Student: The target is the hydrogenase maturation factor HypA from Campylobacter: MHELSIVQNLVSLCEKNAAKENAKEISKIEIKVGRLSGVEPHYLQSAFDVYKAGTICENAELVINLQGIVIECLECGFGGELNENDFTCPKCKSQNLKVTDGEDMYLMRLEMK

The starting binder is an antibody Fv: VH: QVQLVQSGAEVKKPGASVKVSCKASGYFFNLIYIHWVRQAPGQGLEWMGRIDPADGDTKYAPRLQDRVTMTRDTSTSTVYMELSSLRSEDTAVYYCARSSSLYPLGYGVWGQGTTVTVSS VL: DVVMTQSPLSLPVTLGQPASISCKSSQSLLHSDGNNYLNWFQQRPGQSPRRLIYIAFILASGVPDRFSGSGSGTDFTLKISRVEAEDVGVYYCMQDLQDPHTFGQGTRLEIK

The two are predicted to dock like this:
């Protein structure tokens, strides 16, 4: 499962950050997951809940913030989130779009103790 | 900032091998495929293959599969492309490029390129 | 392999005028999800390629809005509404629907 490999990488990042701060555990991990990232939030959460045992993240809460595809329409100026499955402007139906958010996945915050 | 930083230029003789590195930073290294693309002098772009940094799975262009090997080192967030049995036709700029996601959305981030010159 | 054919291969343009580049694929790039997996790249002299357009239509982050993409199936077009001096370079279409990923031959845009 690709999500398990992402979780392994995330825990490794948590270990690196905790070492820099001389922290002994991670209490909360906040990430943003864009719809175009290809990451399945449900599978990511399930993989984290299994993998965290025995790691610095054992007692951590993983908070996954879903980010839909946000566009700017270059024809009518609409800014906002796309309807699912449709790469056209929700207002004017133009395909002349620019994506401004929702492409990737980011580590937003870590809480440590 | 998402970045791909490649190793420096190489000069090789025919029959040798070259190994080019590509160090990734600014994102979850295991999340997204790394592709290798080369460009011979005055020519267009040729896809060489890709590696999934998550598990090391690779796919290579059929023309090159006998001579190309891609590997990764997750501890340093680095991928490598090795091309063996070099010929003068392998003289090119070699780029690593990151997919934008697990979906085929093109290559949103490119390395600076590594010039490999194969000459006798 | 999906063959990508660009035209023209050389495109001299007067500053401030529009430019249009055609890309044709040997197979449909339309996926069952309704998207065409066709991308456009710009390579300025001495630089790495830069993504301009993906999914045939979507303008990549940081790309000026004078660039636009259109087309479906096997026929695609990149347009520049008003060519600027910084647009000099080679433009490539690329399909990433199937392995191996394949590029067009490139279109060299020059200011005349």
């Amino acid at each position: 499962m690709h999500e398990l490999s992402i979780v392994q990488n995330l825990v490794s990042l948590c270990e690196k950050n905790a070492a820099k701060e001389n922290a002994k555990e991670i209490s909360k991990i906040e990430i943003k997951v864009g719809r175009l990232s290809g990451v399945e939030p449900h599978y990511l959460q399930s993989a984290f809940d299994v993998y965290k045992a025995g790691t610095i993240c054992e007692n951590a809460e993983l908070v996954i913030n879903l980010q839909g595809i946000v566009i700017e329409c270059l024809e009518c100026g609409f800014g906002g989130e796309l309807n699912e499955n449709d790469f056209t402007c929700p207002k004017c139906k133009s395909q002349n779009l620019k994506v401004t958010d929702g492409e990737d996945m980011y580590l937003m915050r870590l809480e440590m103790k | 900032q998402v970045q791909l930083v490649q190793s420096g230029a190489e000069v090789k003789k025919p029959g040798a091998s070259v190994k080019v590195s590509c160090k990734a930073s600014g994102y979850f290294f295991n999340l997204i495929y790394i592709h290798w693309v080369r460009q011979a002098p005055g020519q267009g772009l040729e896809w060489m293959g890709r590696i999934d940094p998550a598990d090391g799975d690779t796919k290579y262009a059929p023309r090159l599969q006998d001579r190309v090997t891609m590997t990764r080192d997750t501890s340093t967030s680095t991928v490598y492309m090795e091309l063996s049995s070099l010929r003068s036709e392998d003289t090119a700029v070699y780029y690593c490029a990151r997919s934008s996601s697990l979906y085929p959305l093109g290559y949103g981030v490119w390395g600076q390129g590594t010039t490999v010159t194969v000459s006798s | 392999d999906v063959v990508m054919t660009q035209s023209p291969l050389s495109l001299p343009v007067t500053l401030g005028q529009p430019a249009s580049i055609s890309c044709k694929s040997s197979q449909s790039l339309l996926h069952s999800d309704g998207n065409n997996y066709l991308n456009w790249f710009q390579q300025r002299p001495g630089q790495s390629p830069r993504r301009l357009i993906y999914i045939a239509f979507i303008l990549a982050s940081g790309v000026p809005d004078r660039f636009s993409g259109s087309g479906s199936g096997t026929d695609f077009t990149l347009k520049i509404s008003r060519v600027e001096a910084e647009d000099v370079g080679v433009y490539y279409c690329m399909q990433d629907l199937q392995d191996p990923h394949t590029f067009g031959q490139g279109t060299r845009l020059e200011i005349k």

Where do they meet?

Tutor: H: and L: mark the binder's heavy and light chains, each numbered sequentially, and residues without a prefix are the target's. In CDR-H1, H:F28 lies against a largely hydrophobic patch formed by helix residues L10 and L13 and strand residues M105, Y106 and L107. CDR-H3 covers the loop around L36, while CDR-L2 meets F87 and the strand from L97 to V99. Salt bridges join H:R98 to D104 and L:R51 to E103. All structures and binding changes here are computed predictions, not observations.

Student: The first round is H:I32→F. What does it do?

Tutor: H:I32, in CDR-H1, only grazes D104. The variant is predicted to bind more tightly and becomes the parent, the design on which further edits are made. The phenylalanine rests against D104, probably filling space that isoleucine leaves open. Nearby, H:L31 shifts from I6 to S37, and H:S101 loses its hydrogen bond to the L36 backbone.

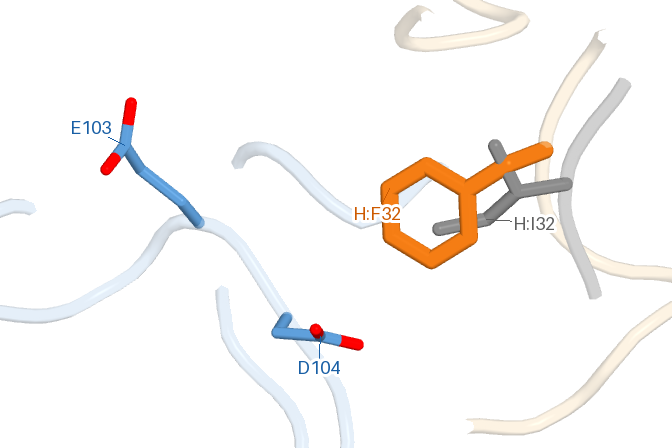
H:I32→F beside E103 and D104, with the old side chain gray, the new one orange and target residues blue. These views use one predicted model apiece and draw its polar contacts as dashes; the text follows the consensus of the predictions, so the two can differ.

Student: What about L:Y54→W?

Tutor: This framework tyrosine hydrogen-bonds to E103. With tryptophan, the design is predicted to bind far more tightly, so the edit is kept. The hydrogen bond goes, but the larger ring meets L36, F87 and V99, and covering that hydrophobic surface is likely worth more. The neighboring strand also gains partners: L:L59 pairs backbones with V99, the L:V63 backbone hydrogen-bonds to K98, and L:D65 forms a salt bridge with K98.

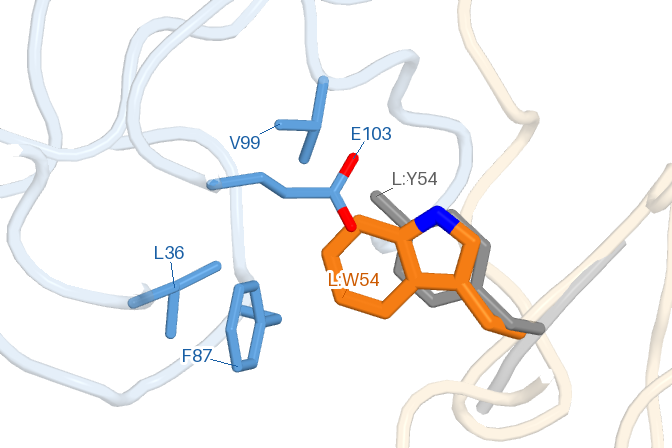
L:Y54→W with L36, F87, V99 and E103.

Student: How does H:F32→Y/L:L59→Q compare?

Tutor: H:F32 touches D104, while L:L59 contacts L74 and K98 and pairs backbones with L97 and V99. Predicted binding is about the same, and the parent stays. The tyrosine hydrogen-bonds to D104, and the glutamine to K98, leaving L74 but keeping the backbone pairing. The new bonds may only repay the cost of taking polar groups out of water.

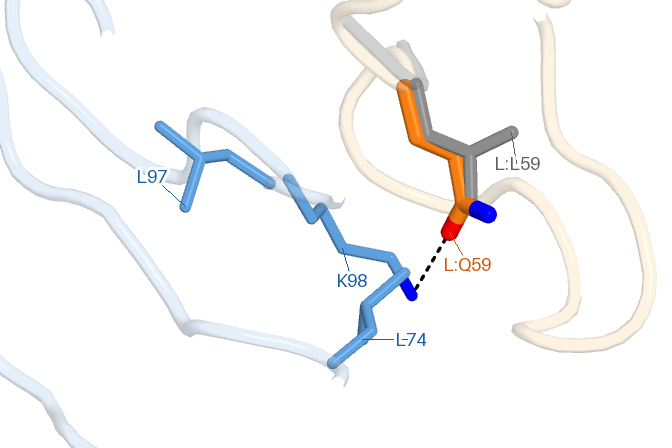
L:L59→Q with L74, L97 and K98.

Student: And L:I58→E, in CDR-L2?

Tutor: The isoleucine sits among F87, L97 and V99. This variant is predicted to bind far more weakly. No reliable bound arrangement emerges, so the glutamate's contacts are unknown, but burying a charge among those nonpolar side chains would plausibly be costly.

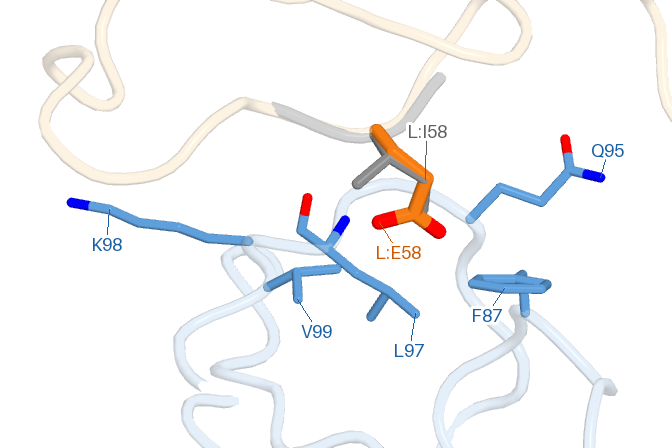
L:I58→E with F87, Q95, L97, K98 and V99.

Student: What happens with H:F28→Q?

Tutor: In the parent, the ring touches N9, L10, L13, M105, Y106 and L107. Much weaker binding is predicted, and the antibody cannot be placed with confidence. A polar amide is probably a poor substitute for a broad hydrophobic face lying between helix and strand.

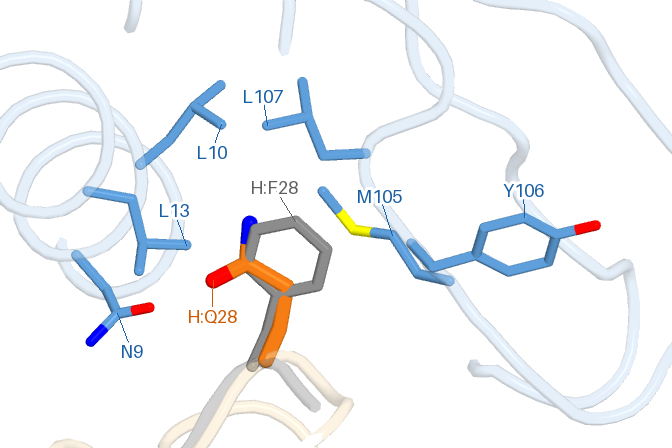
H:F28→Q with N9, L10, L13, M105, Y106 and L107.

Student: And H:F28→K at the same position?

Tutor: It replaces the same ring on the same patch. This design too is predicted to bind far more weakly, with no dependable structure for the complex. Lysine has a long hydrocarbon stem, but its charged tip would likely find no partner there.

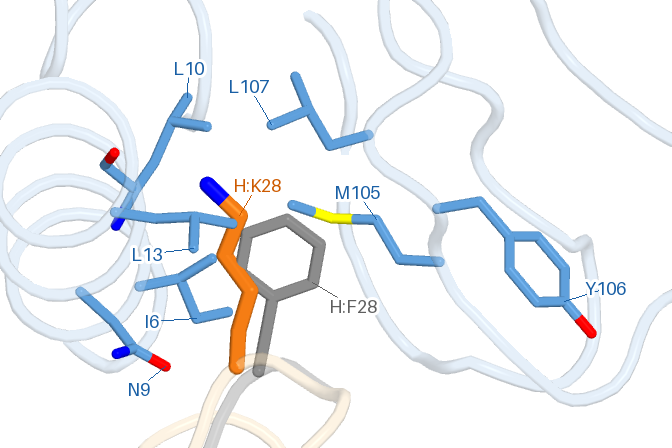
H:F28→K laid onto the parent's pose, near I6, L10, L13, M105 and Y106.

Student: The next round combines H:F28→P/L:S61→G. How does it fare?

Tutor: H:F28 spans the helix and strand, whereas L:S61 just brushes K98 and V99. The pair is predicted to bind much more weakly. Proline reaches only I6 and M105, and H:N30 loses a hydrogen bond to S5, although the glycine gains a backbone bond with V99. Losing the ring is a plausible cause, but the edits are not separated here.

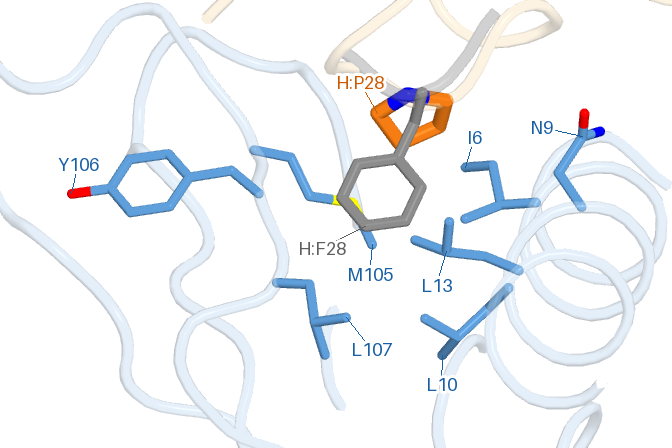
H:F28→P near I6, L10, L13, M105 and Y106.

Student: What does H:Y103→P do in CDR-H3?

Tutor: The tyrosine leans on L36. With proline, the design is predicted to bind more weakly. The new residue makes no lasting contact, and the light chain loses the bond from L:L59 to V99 and the salt bridge from L:D65 to K98. H:S100 gains a hydrogen bond to the L36 backbone and H:L105 reaches E103, apparently too little to compensate. Proline may also reshape the loop.

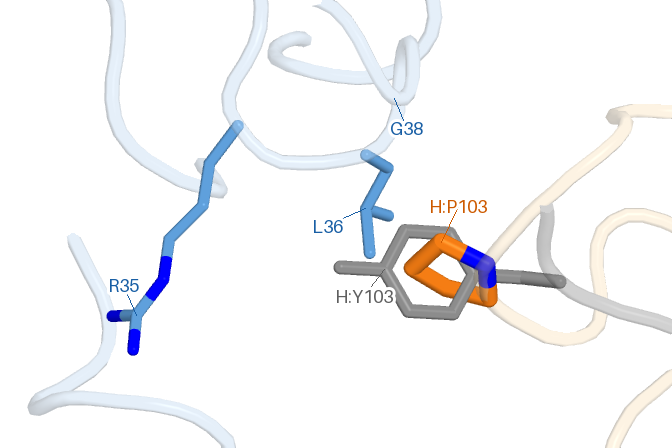
H:Y103→P with R35, L36 and G38.

Student: What about H:F28→L/H:F32→Y?

Tutor: These rings cover the M105 patch and D104, respectively. The prediction is for far weaker binding. Leucine keeps only L10 and M105, while tyrosine hydrogen-bonds to D104 and the M105 backbone. Elsewhere, contacts with S37, L36 and K98 drop away. Since the tyrosine appears tolerated in an earlier pairing, suspicion falls on the leucine.

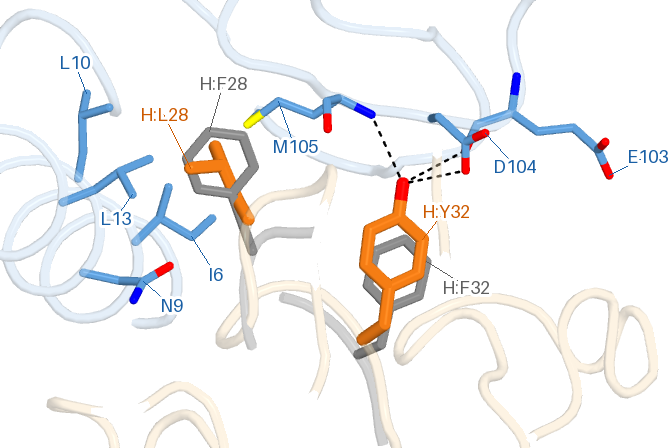
H:F28→L/H:F32→Y near L10, L13, E103, D104 and M105.

Student: And H:L31→Q/H:L105→N?

Tutor: H:L31 touches S37 and V39, and H:L105 touches L36, all on one target loop. The variant is predicted to bind far more weakly, and its placement is uncertain. Both edits turn hydrophobic side chains into amides, which probably cover this loop poorly, though neither can be blamed alone.

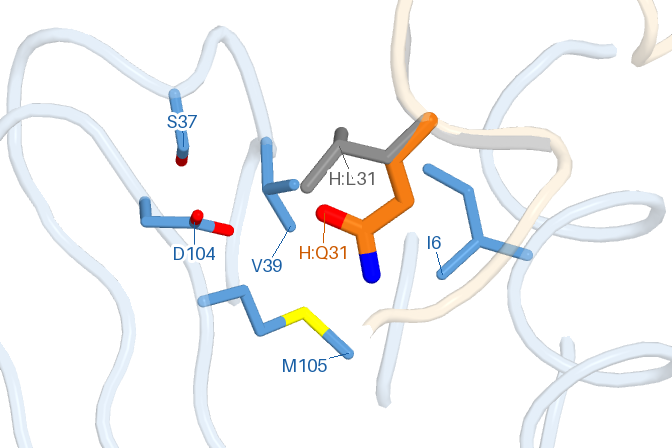
H:L31→Q laid onto the parent's pose, near I6, S37, V39, D104 and M105.

Student: How does H:S101→I/H:L102→K turn out?

Tutor: In the parent, H:S101 has no stable partner and H:L102 rests on G38. This design is predicted to bind more tightly and becomes the new parent. Isoleucine meets the target's histidine H2, while lysine keeps the G38 contact and adds a salt bridge with E40. Added packing, charge pairing or both could explain the gain. L:S61 also picks up a backbone bond with V99.

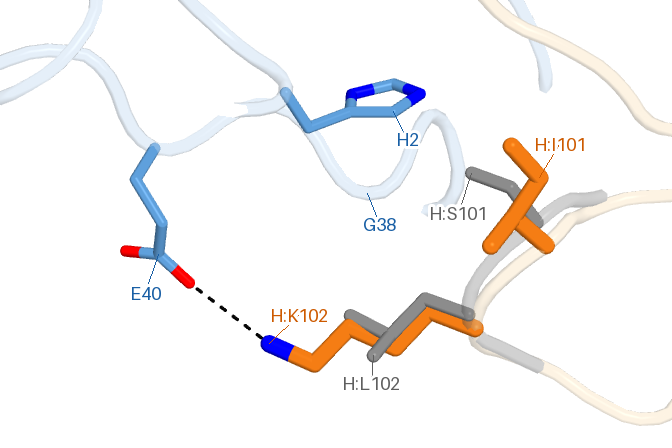
H:S101→I/H:L102→K with H2, G38 and E40.

Student: What follows from H:F28→G/L:I55→E?

Tutor: H:F28 still occupies its patch, and L:I55 lies against F87. Together the edits give a design predicted to bind much more weakly, without a trustworthy bound structure. Glycine removes the side chain entirely, and glutamate brings a charge to an aromatic surface, so either could be harmful.

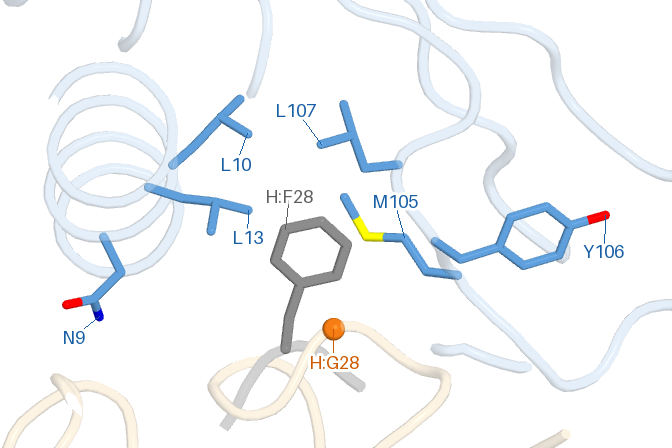
H:F28→G with N9, L10, L13, M105, Y106 and L107.

Student: What does H:F28→L do by itself?

Tutor: The phenylalanine reaches from N9, L10 and L13 across to M105, Y106 and L107. The leucine variant is predicted to bind far more weakly. Only the M105 contact survives, which suggests that hydrophobicity is not enough without suitable size and shape. This edit could thus account for the earlier loss when paired with H:F32→Y.

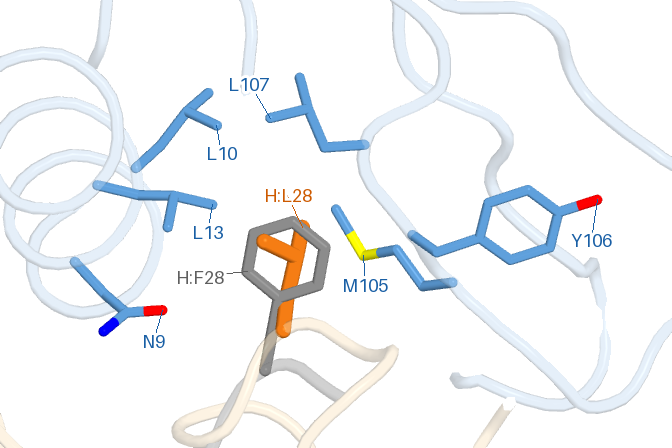
H:F28→L with N9, L10, L13, M105, Y106 and L107.

Student: And H:K102→Y?

Tutor: The lysine touches G38 and pairs with E40. Predicted binding is essentially unchanged, so the parent keeps lysine. Tyrosine retains the G38 contact without the salt bridge. That charge pair therefore seems dispensable, perhaps because water screens it or because the ring makes up for it.

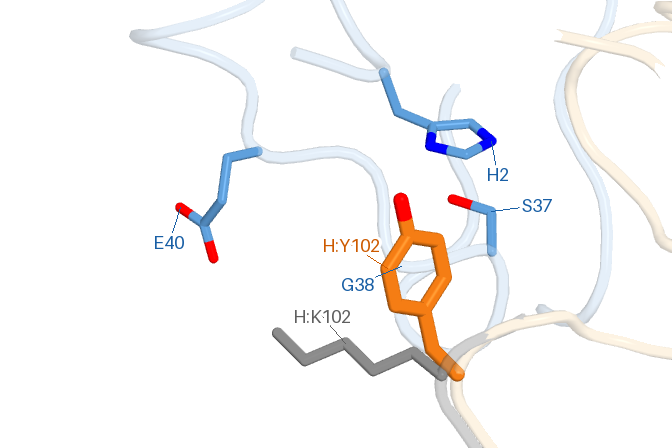
H:K102→Y with H2, S37, G38 and E40.

Student: What about H:A54→Q/H:R98→N?

Tutor: H:A54, in CDR-H2, hardly reaches H2 and S5, while H:R98 forms the salt bridge with D104. Far weaker binding is predicted for this round. Glutamine touches and hydrogen-bonds to H2, but asparagine has no steady partner. CDR-H1 also shifts: H:F28 leaves N9 and L13, H:F29 loses its backbone bond to N9, and H:Y27 moves onto L13, Y106 and L107. The missing salt bridge may be responsible, though either edit could drive the shift.

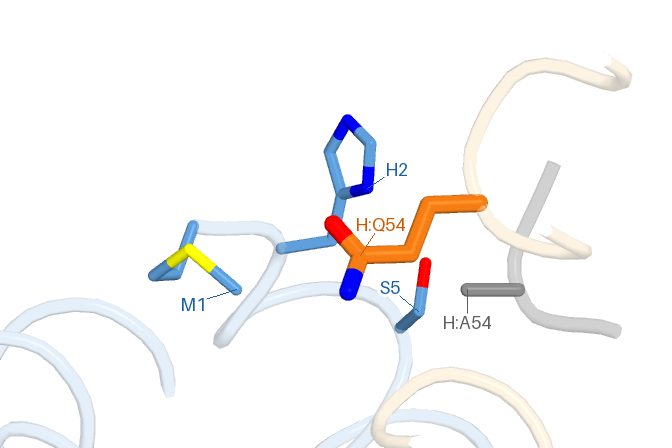
H:A54→Q with M1, H2 and S5.

Student: How does H:F28→I compare with the parent?

Tutor: Again the edit replaces the ring bridging helix and strand. The variant is predicted to bind more weakly, though the loss is smaller than with leucine. Isoleucine contacts I6, N9, L10 and M105 but misses L13, Y106 and L107, and H:K102 comes off G38. Its branching seems to preserve part of the fit without matching the ring's reach.

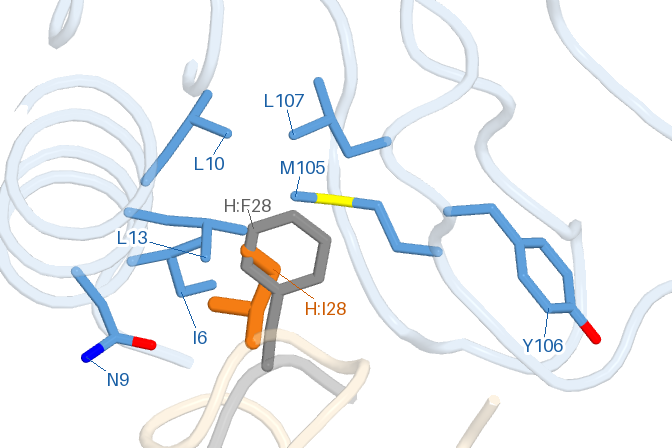
H:F28→I with I6, N9, L10, L13, M105, Y106 and L107.

Student: And L:I55→M?

Tutor: The isoleucine contacts F87. With methionine, the design is predicted to bind about as tightly, and the parent stays. Methionine also meets F87, although L:F57 loses its own contact there. This position appears to accept either nonpolar shape.

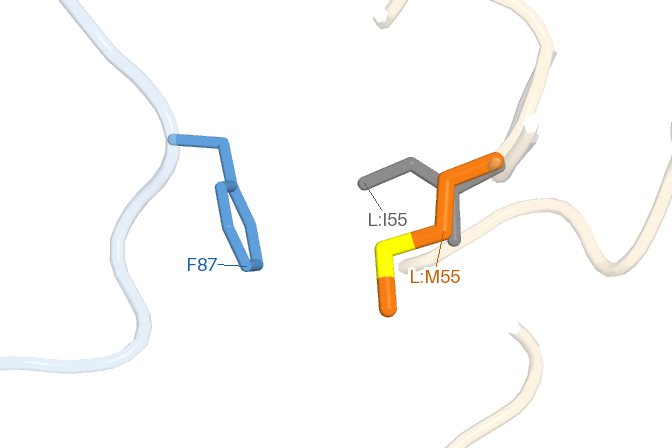
L:I55→M beside F87.

Student: Which design ranks highest overall?

Tutor: The one carrying H:I32→F/H:S101→I/H:L102→K/L:Y54→W. It is predicted to bind far more tightly than the start, with a confidently modelled interface. Its sequence is: VH: QVQLVQSGAEVKKPGASVKVSCKASGYFFNLFYIHWVRQAPGQGLEWMGRIDPADGDTKYAPRLQDRVTMTRDTSTSTVYMELSSLRSEDTAVYYCARSSIKYPLGYGVWGQGTTVTVSS VL: DVVMTQSPLSLPVTLGQPASISCKSSQSLLHSDGNNYLNWFQQRPGQSPRRLIWIAFILASGVPDRFSGSGSGTDFTLKISRVEAEDVGVYYCMQDLQDPHTFGQGTRLEIK

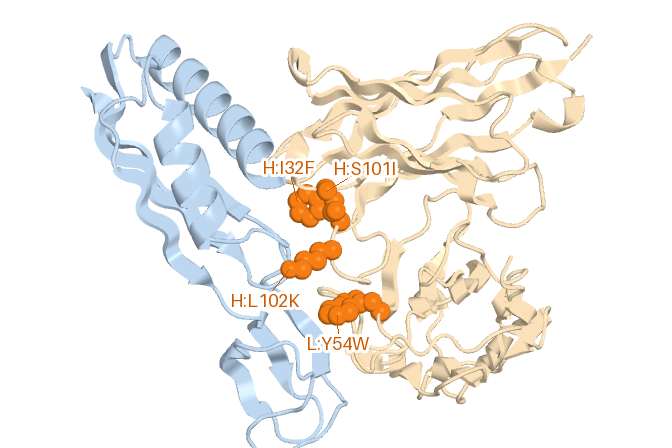
The whole final complex, with the target pale blue, the binder pale orange and side chains that differ from the start as orange spheres.

Student: So what does this target want from a binder?

Tutor: The predictions favor well-fitted hydrophobic side chains on two surfaces. The patch from L10 and L13 to M105, Y106 and L107 prefers phenylalanine at H:28 over every replacement tried. The surface around L36, F87, L97 and V99 favors tryptophan at L:54 and isoleucine at L:58, alongside backbone pairing through L:59.

Between them, the favored designs have aromatic rings at H:32 and H:103. They also keep leucines at H:31 and H:105, arginine at H:98 facing D104, and isoleucine at H:101, although that evidence comes from paired edits. There is some latitude at H:102, for lysine or tyrosine, and at L:55, for isoleucine or methionine.

The predictions argue against putting charges or amides on the hydrophobic patches, shrinking H:F28, or placing proline at H:103. Nor does an extra hydrogen bond ensure tighter predicted binding, especially when packing is lost along with it.